Scientist: The target is the acyl-coenzyme A thioesterase PaaI from Eubacteriales.

Target sequence: MEFEKLYELRKDPTEFAIQMGFRTVEIRKGYARGELEITEQHRNSLGTVHGGCIFAIADTNGATAAMTCGHYCTTVNGDIHFLRPARNTRKLIVEAREAKAGKTISVYDIEVSDDEGRLIAKGLFSYYTLEQMI

Starting minibinder: GLSPEVEEAVKLLEGFAEVFDEGDFSDYRDRTVARQIVNTFAGYAAILSREEALDLLAELEKRVGDLPRMRDVLAAQRRVLQ

This is the structural model for those sequences.
Amino acid sequence: MEFEKLYELRKDPTEFAIQMGFRTVEIRKGYARGELEITEQHRNSLGTVHGGCIFAIADTNGATAAMTCGHYCTTVNGDIHFLRPARNTRKLIVEAREAKAGKTISVYDIEVSDDEGRLIAKGLFSYYTLEQMI
Amino acid sequence: GLSPEVEEAVKLLEGFAEVFDEGDFSDYRDRTVARQIVNTFAGYAAILSREEALDLLAELEKRVGDLPRMRDVLAAQRRVLQ
Repeated sequence: MEFEKLYELRKDPTEFAIQMGFRTVEIRKGYARGELEITEQHRNSLGTVHGGCIFAIADTNGATAAMTCGHYCTTVNGDIHFLRPARNTRKLIVEAREAKAGKTISVYDIEVSDDEGRLIAKGLFSYYTLEQMI
Repeated sequence: GLSPEVEEAVKLLEGFAEVFDEGDFSDYRDRTVARQIVNTFAGYAAILSREEALDLLAELEKRVGDLPRMRDVLAAQRRVLQ
């Protein structure tokens, strides 16, 4: 299976996003999609999904897409806008699409939507390409 | 030579320059990348000495200062440091 090592990396139970329940669904060159089933641990005191939770799954999914280049990548910058509160949301869907690809820096368009297709958050994340190969 | 912190900053900002000089300025992605460059420079300038920040700027001007969009960004940063 193409990108098998990346799928395995995203199953590591010691990883922060995996412990939150984030699950990678699809990986293609320059693209990744994942999902998070929402439970009470993800909610803030107002009942909406915590902004930090949304940031974490956006960043993790963006890094997965960036690593389709064959190298480990690390986050340099994450620019995110919370456009709609995620109230009573059962699931969040995160998509990352390559926006710009350089040798050192790659930039990913990130969209987070709910189970009804509503856009919850949108961002542009930049990743540094490490020398380490996957 | 350059300090390790300046060398790291040069690599990151030069990497951004590779993906910034193209595109439509009306494109929000190009505007966002421009902001990321400015904020990355500002972040390094906050932890570097003034002399190290000037070294960073001079090195970037040498390496990517001929790129039209980078030239404008770097000129603005020079005015801030002075």

Colleague: None of these binders has been made or tested, so all structures and binding effects are predictions.

Scientist: The first step swaps the binder's L to K at position 12, Y to L at 28, R to M at 35 and Q to Y at 36. Does that compromise binding?

Colleague: Yes, predicted binding suffers, and no reliable bound arrangement emerges. Originally, L12 rests against the target's V76 and Y128, Y28 meets K122, R35 forms a salt bridge with D79, and Q36 hydrogen-bonds to S126 and the L124 backbone. All are changed together, so no single swap can be blamed. The starting design remains the parent.

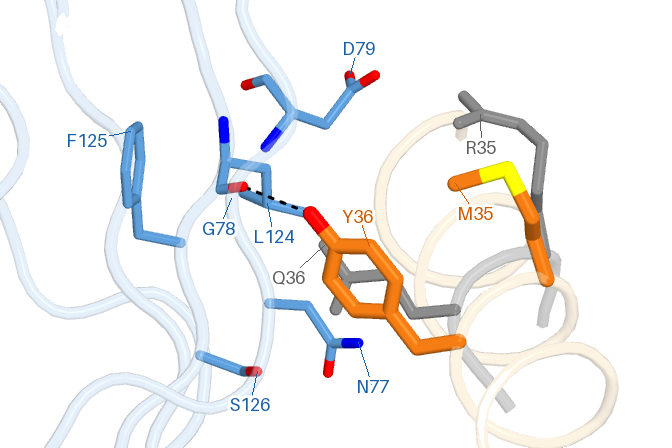
Q to Y at 36 and R to M at 35 near target N77, D79, L124 and S126, with old side chains gray, new ones orange and target residues blue. The close-ups each come from a single predicted structure, whose polar contacts are dashed; the description keeps to bonds found in a majority of the models.

Scientist: Would L to I at 12, Y to L at 28, T to V at 32 and Q to D at 36 be worth keeping?

Colleague: No, modelled binding declines, again without a trustworthy placement. The parent's T32 and Q36 lie by the target's D79 and N77, respectively. An aspartate at 36 might be too short for glutamine's hydrogen bonds, but that is only a guess.

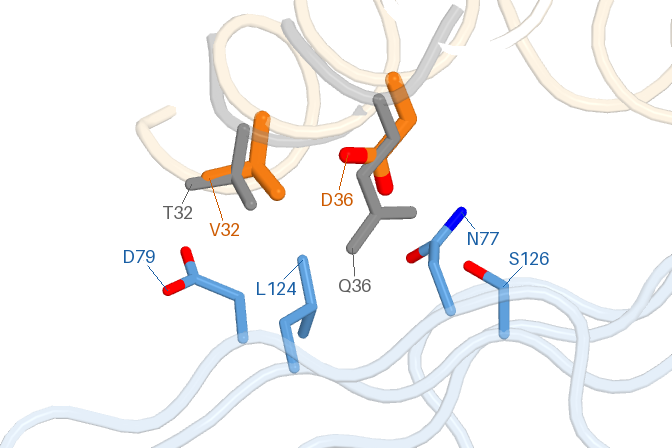
Q to D at 36 and T to V at 32, with target N77, D79, L124 and S126.

Scientist: Tell me if V to I at position 19 compromises binding.

Colleague: No, predicted binding is about the same. The larger side chain, on the binder's first helix, keeps valine's contact with target K100 and also reaches I105. That brings no clear benefit, so the parent keeps valine.

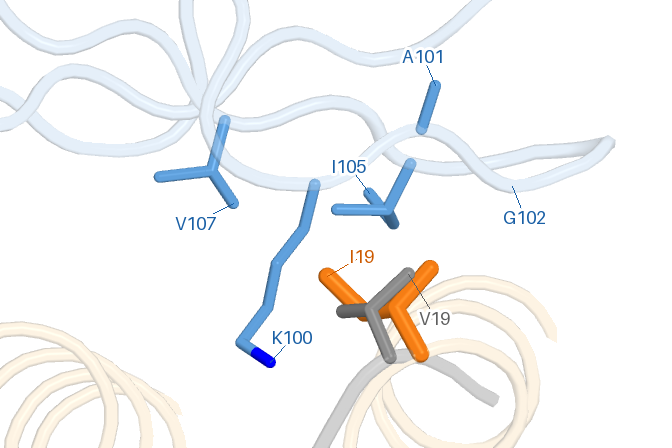
V to I at 19, with target K100, I105 and V107.

Scientist: What consequence does F to Y at position 16 have?

Colleague: Computed binding becomes stronger. The ring still lies against the target's V76, I105 and S126, and its new hydroxyl hydrogen-bonds to N77 and S126, plausibly suiting this partly polar patch. The binder's E18 also gains a bond to the T104 backbone, and Q36 one to D79. This becomes the parent.

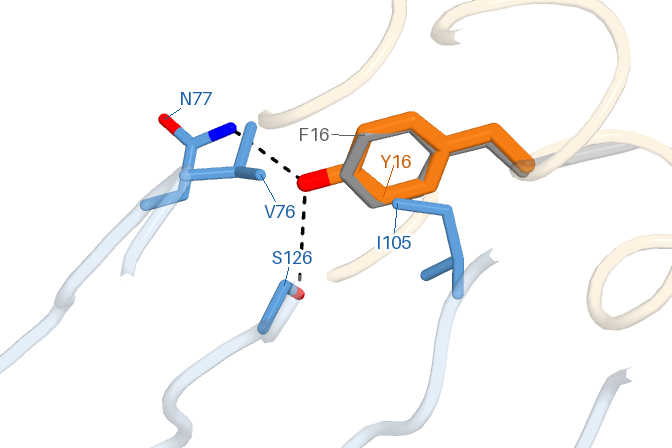
F to Y at 16, with target V76, N77, I105 and S126.

Scientist: Does Q to M at position 36 help or hurt?

Colleague: Neither, in the predictions. Glutamine, on the second helix, hydrogen-bonds to the target's D79, S126 and L124 backbone. Methionine gives up those bonds but nestles against N77, L124 and S126, so close packing may compensate. Q36 stays.

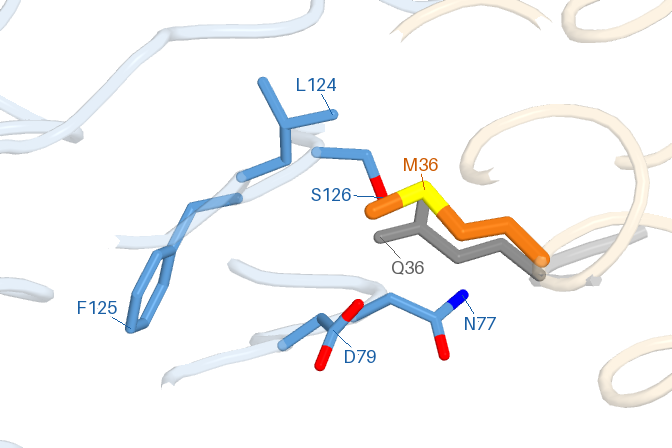
Q to M at 36, with target N77, D79, L124 and S126.

Scientist: Does R to Q at position 29 compromise binding?

Colleague: No, it's a large predicted improvement, and makes a new parent. A salt bridge with target D109 becomes a neutral hydrogen bond, while contact with L124 remains. The binder's L12 and V19 now reach I105, and E22 replaces D30 as the partner of target K100, though E18 loses its bonds to the target backbone. Perhaps the shorter side chain lets the helices settle better.

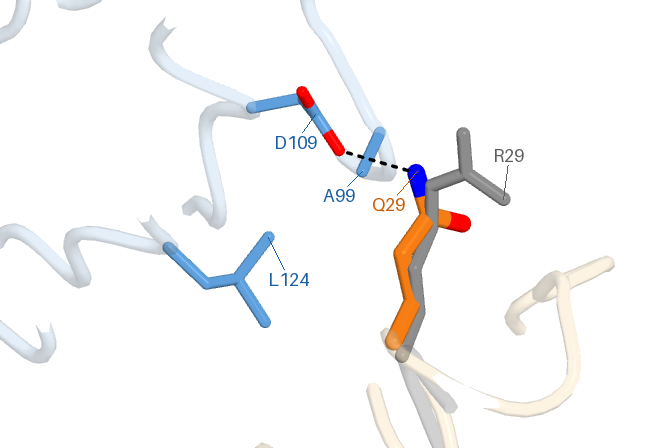
R to Q at 29, with target A99, D109 and L124.

Scientist: Would Y to E at position 28 be worth adopting?

Colleague: No, binding is predicted to decline. Tyrosine, on the second helix, hydrogen-bonds to target H81 and lies across H81, K122 and G123. Glutamate finds no lasting partner, despite the nearby lysine, and the binder's Q29 loses its bond to D109. The ring's broad surface seems more useful here than a negative charge.

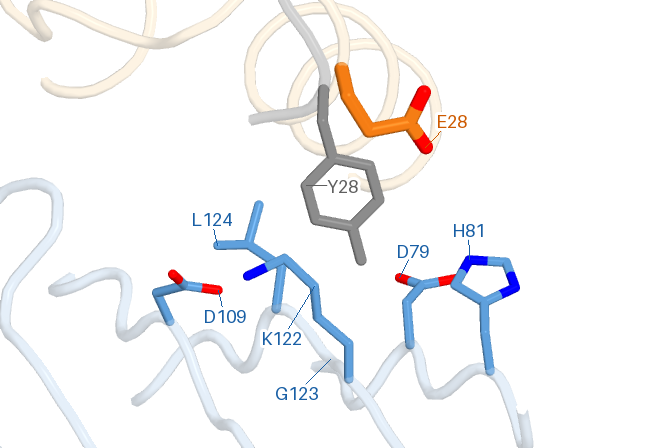
Y to E at 28, with target H81, D109, K122 and G123.

Scientist: Tell me if binding is compromised by Y to F at 16, V to T at 19, D to Y at 30 and V to T at 33.

Colleague: It isn't; modelled binding strengthens, and all four carry forward. T19 keeps contact with target K100 and I105 and adds a hydrogen bond to the I105 backbone, which valine's side chain cannot make. F16 gives up tyrosine's hydrogen bonds and the V76 contact. Position 30 stays free of persistent contacts, and T33 only grazes V107, which valine sat against, and L124. The new bond may help, but no swap is isolated.

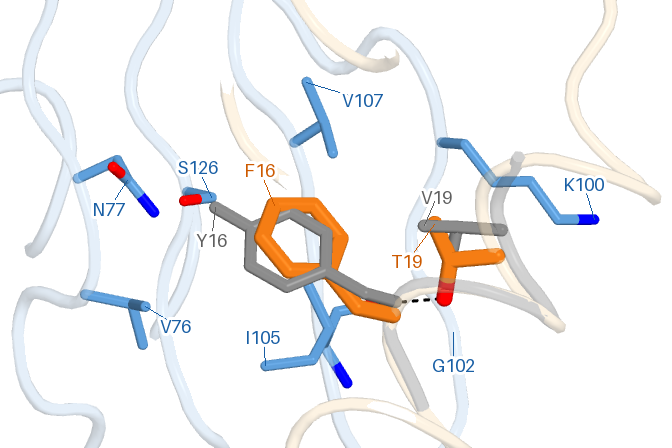
Y to F at 16 and V to T at 19, with target V76, N77, K100, I105 and S126.

Scientist: What follows from K to Y at 11, L to Q at 12, F to Y at 25 and Y to H at 28?

Colleague: Predicted binding becomes much weaker, so the parent stands. Y11 makes fuller contact with target T104 and Y128, and Y25 keeps phenylalanine's place by A99 and K100. But Q12 loses I105, and H28 only brushes H81 and K122, without tyrosine's hydrogen bond. Those losses are plausible causes, though they can't be separated.

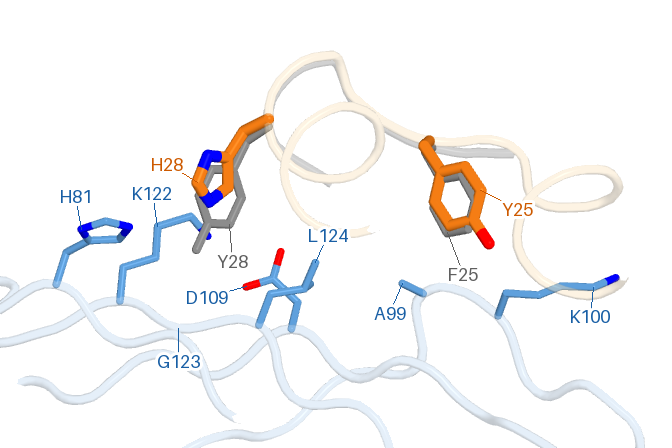
Y to H at 28 and F to Y at 25, with target H81, A99, K100 and K122.

Scientist: Do V to A at 10, T to V at 32, L to Y at 67 and D to E at 72 help or hurt?

Colleague: They hurt computed binding. V32 sits against target D79 and L124 just as threonine does, and the other positions have no sustained contact before or after. The contacts don't explain this loss.

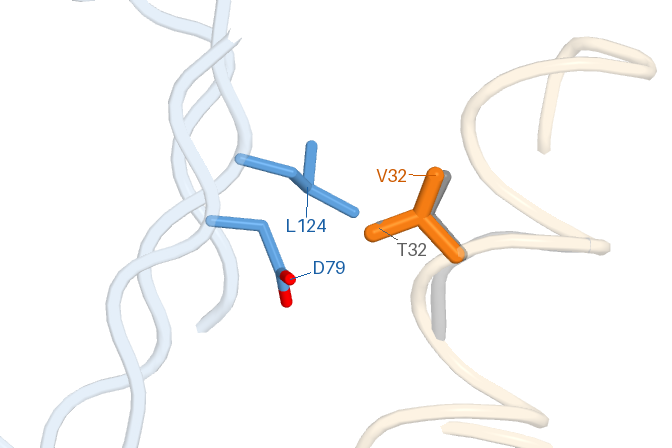
T to V at 32, with target D79 and L124.

Scientist: Does T to N at position 33 compromise binding?

Colleague: Yes, severely, in the predictions. Both residues only skim target V107 and L124. However, the binder's L12 loses I105, and Y28 loses L124 and its bond to H81, even as F16 regains V76. The more polar amide may sit poorly by this hydrophobic patch and shift the binder.

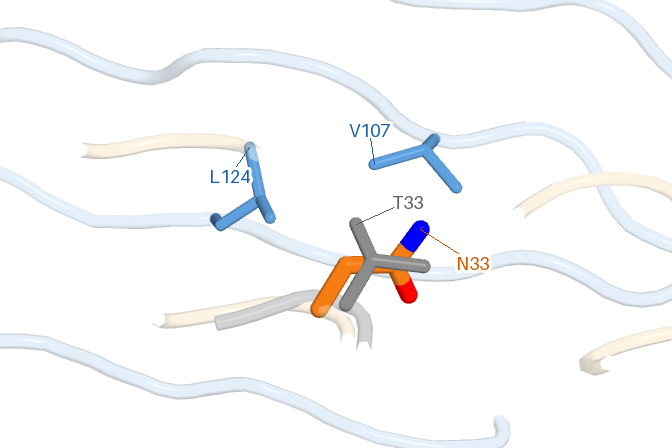
T to N at 33, with target V107 and L124.

Scientist: Would F to D at position 16 be worth keeping?

Colleague: No, expected binding declines sharply. Phenylalanine covers target I105 and S126, whereas aspartate reaches only I105. The binder's L12 also loses I105, and Y28 parts from H81. A small charged group probably both underfills the site and resists being shielded from water.

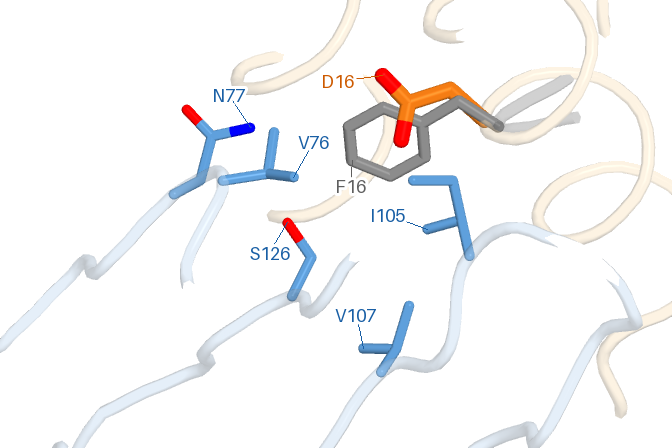
F to D at 16, with target I105 and S126.

Scientist: Tell me if F to M at position 25 compromises binding.

Colleague: Yes, modelled binding is badly compromised. From the loop between the first two helices, phenylalanine leans on target A99 and K100. Methionine keeps only K100, and a new backbone hydrogen bond between the binder's E22 and K100 doesn't make up for it. A rigid ring may fit better than a flexible chain.

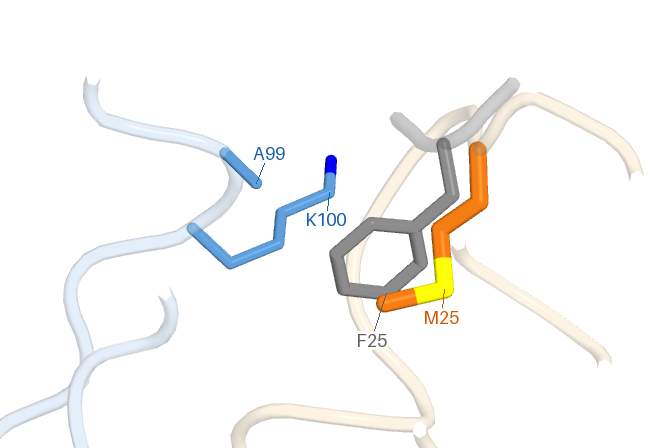
F to M at 25, with target A99 and K100.

Scientist: What does F to N at position 16 do to binding?

Colleague: It becomes weaker in the predictions, though less drastically than with aspartate. Asparagine likewise keeps target I105 but loses S126. The binder's L12 loses I105, and Q36 its bond to S126. Since a neutral residue also falls short, the missing ring probably matters, with charge adding a further cost.

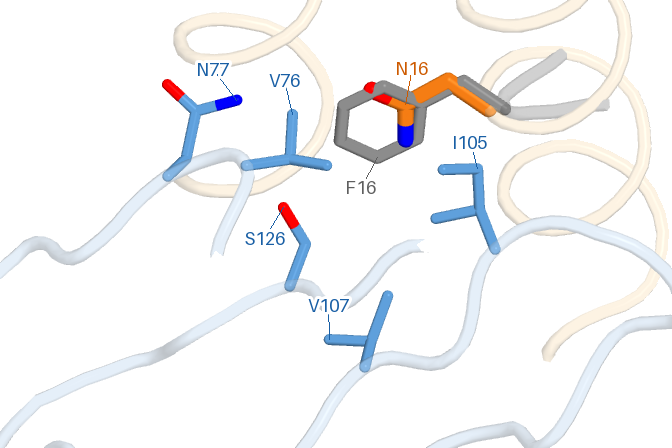
F to N at 16, with target I105 and S126.

Scientist: Do E to M at 22, Y to E at 28, Q to E at 29 and T to G at 32 help or hurt?

Colleague: They hurt predicted binding greatly. M22 gains contact with target K100 and A101, but E28 only skims K122, and G32 loses D79 and most of its contact with L124. E29 puts a negative charge beside the acidic D109, where glutamine made a hydrogen bond. Repulsion and lost packing could both contribute.

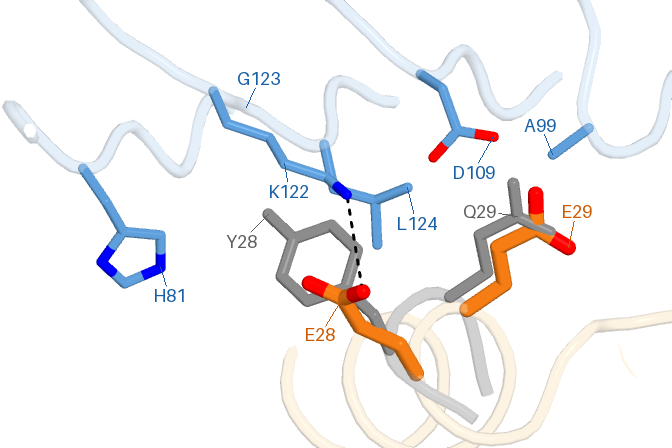
Y to E at 28 and Q to E at 29, with target H81, D109, K122 and L124.

Scientist: Does Q to K at position 29 compromise binding?

Colleague: Yes, computed binding falls. Lysine forms a salt bridge with target D109 and touches L124, but the neighboring binder residue Y28 loses G123 and L124. Arginine also trails glutamine here, suggesting that a long, positive side chain costs more in fit than its salt bridge returns.

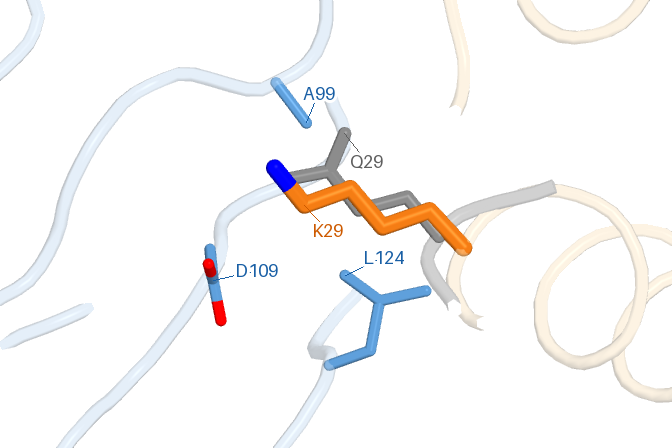
Q to K at 29, with target A99, D109 and L124.

Scientist: Would L to R at position 12 be worth adopting?

Colleague: No, predicted binding declines. Leucine, on the first helix, fits among target V76, I105 and Y128. Arginine retains only Y128, and the binder's Y28 loses its bond to H81. This hydrophobic cluster appears to prefer a compact nonpolar partner.

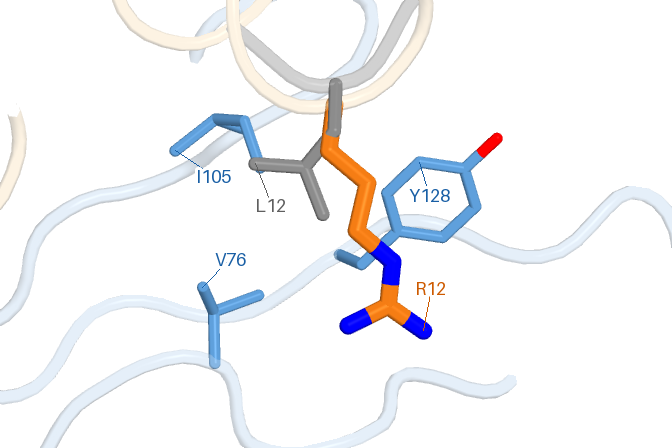
L to R at 12, with target V76, I105 and Y128.

Scientist: Tell me if binding is compromised by G to A at 15, T to I at 33, R to P at 50 and L to A at 81.

Colleague: Yes, modelled binding weakens. A15 sits more firmly against target T104, and I33 against V107 and L124, but the binder's Y28 loses G123, L124 and its bond to H81. Binder positions 50 and 81 don't engage the target, although proline could disturb the third helix. The cause remains unresolved.

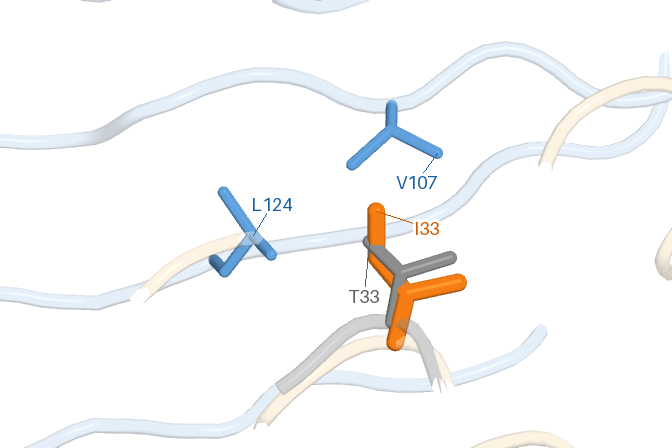
T to I at 33, with target V107 and L124.

Scientist: Which design comes out best overall?

Colleague: The parent from step eight, with a confidently modelled interface and far better predicted binding than the start. It carries T19, Q29, Y30 and T33, with position 16 back to phenylalanine.

Final sequence: GLSPEVEEAVKLLEGFAETFDEGDFSDYQYRTTARQIVNTFAGYAAILSREEALDLLAELEKRVGDLPRMRDVLAAQRRVLQ

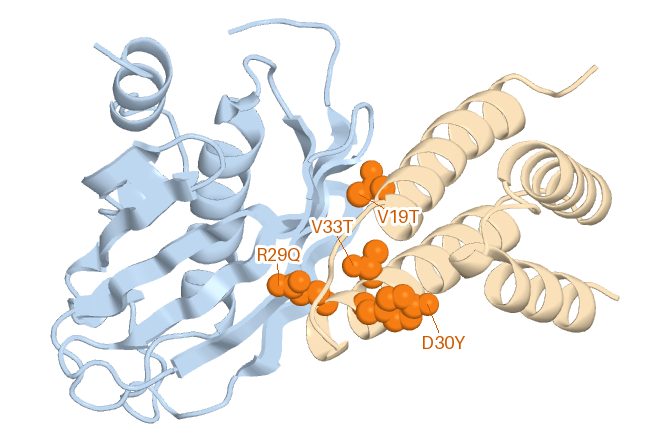
The final complex, with the target pale blue, the binder pale orange and side chains that differ from the start as orange spheres.

Scientist: So what does this target want from a binder?

Colleague: The predictions favor two helices and their connecting loop laid across the target's strands. On the first helix, they favor leucine at 12 against V76, I105 and Y128, and an aromatic ring at 16 over I105 and S126. T19 bonds to the I105 backbone, though its separate value is unknown. In the loop, phenylalanine at 25 suits A99 and K100.

On the second helix, they favor tyrosine at 28, reaching H81 and K122 through L124, and neutral glutamine at 29 facing D109. T32 covers D79 and L124, Q36 bonds to D79, S126 and the L124 backbone, and T40 bonds to N77. Methionine serves about equally at 36.

They argue against arginine at 12, small polar residues at 16, methionine at 25, glutamate at 28, positive charge at 29 and asparagine at 33. An added contact or salt bridge is no guarantee of better predicted binding, especially when the binder's L12 or Y28 loses its hold.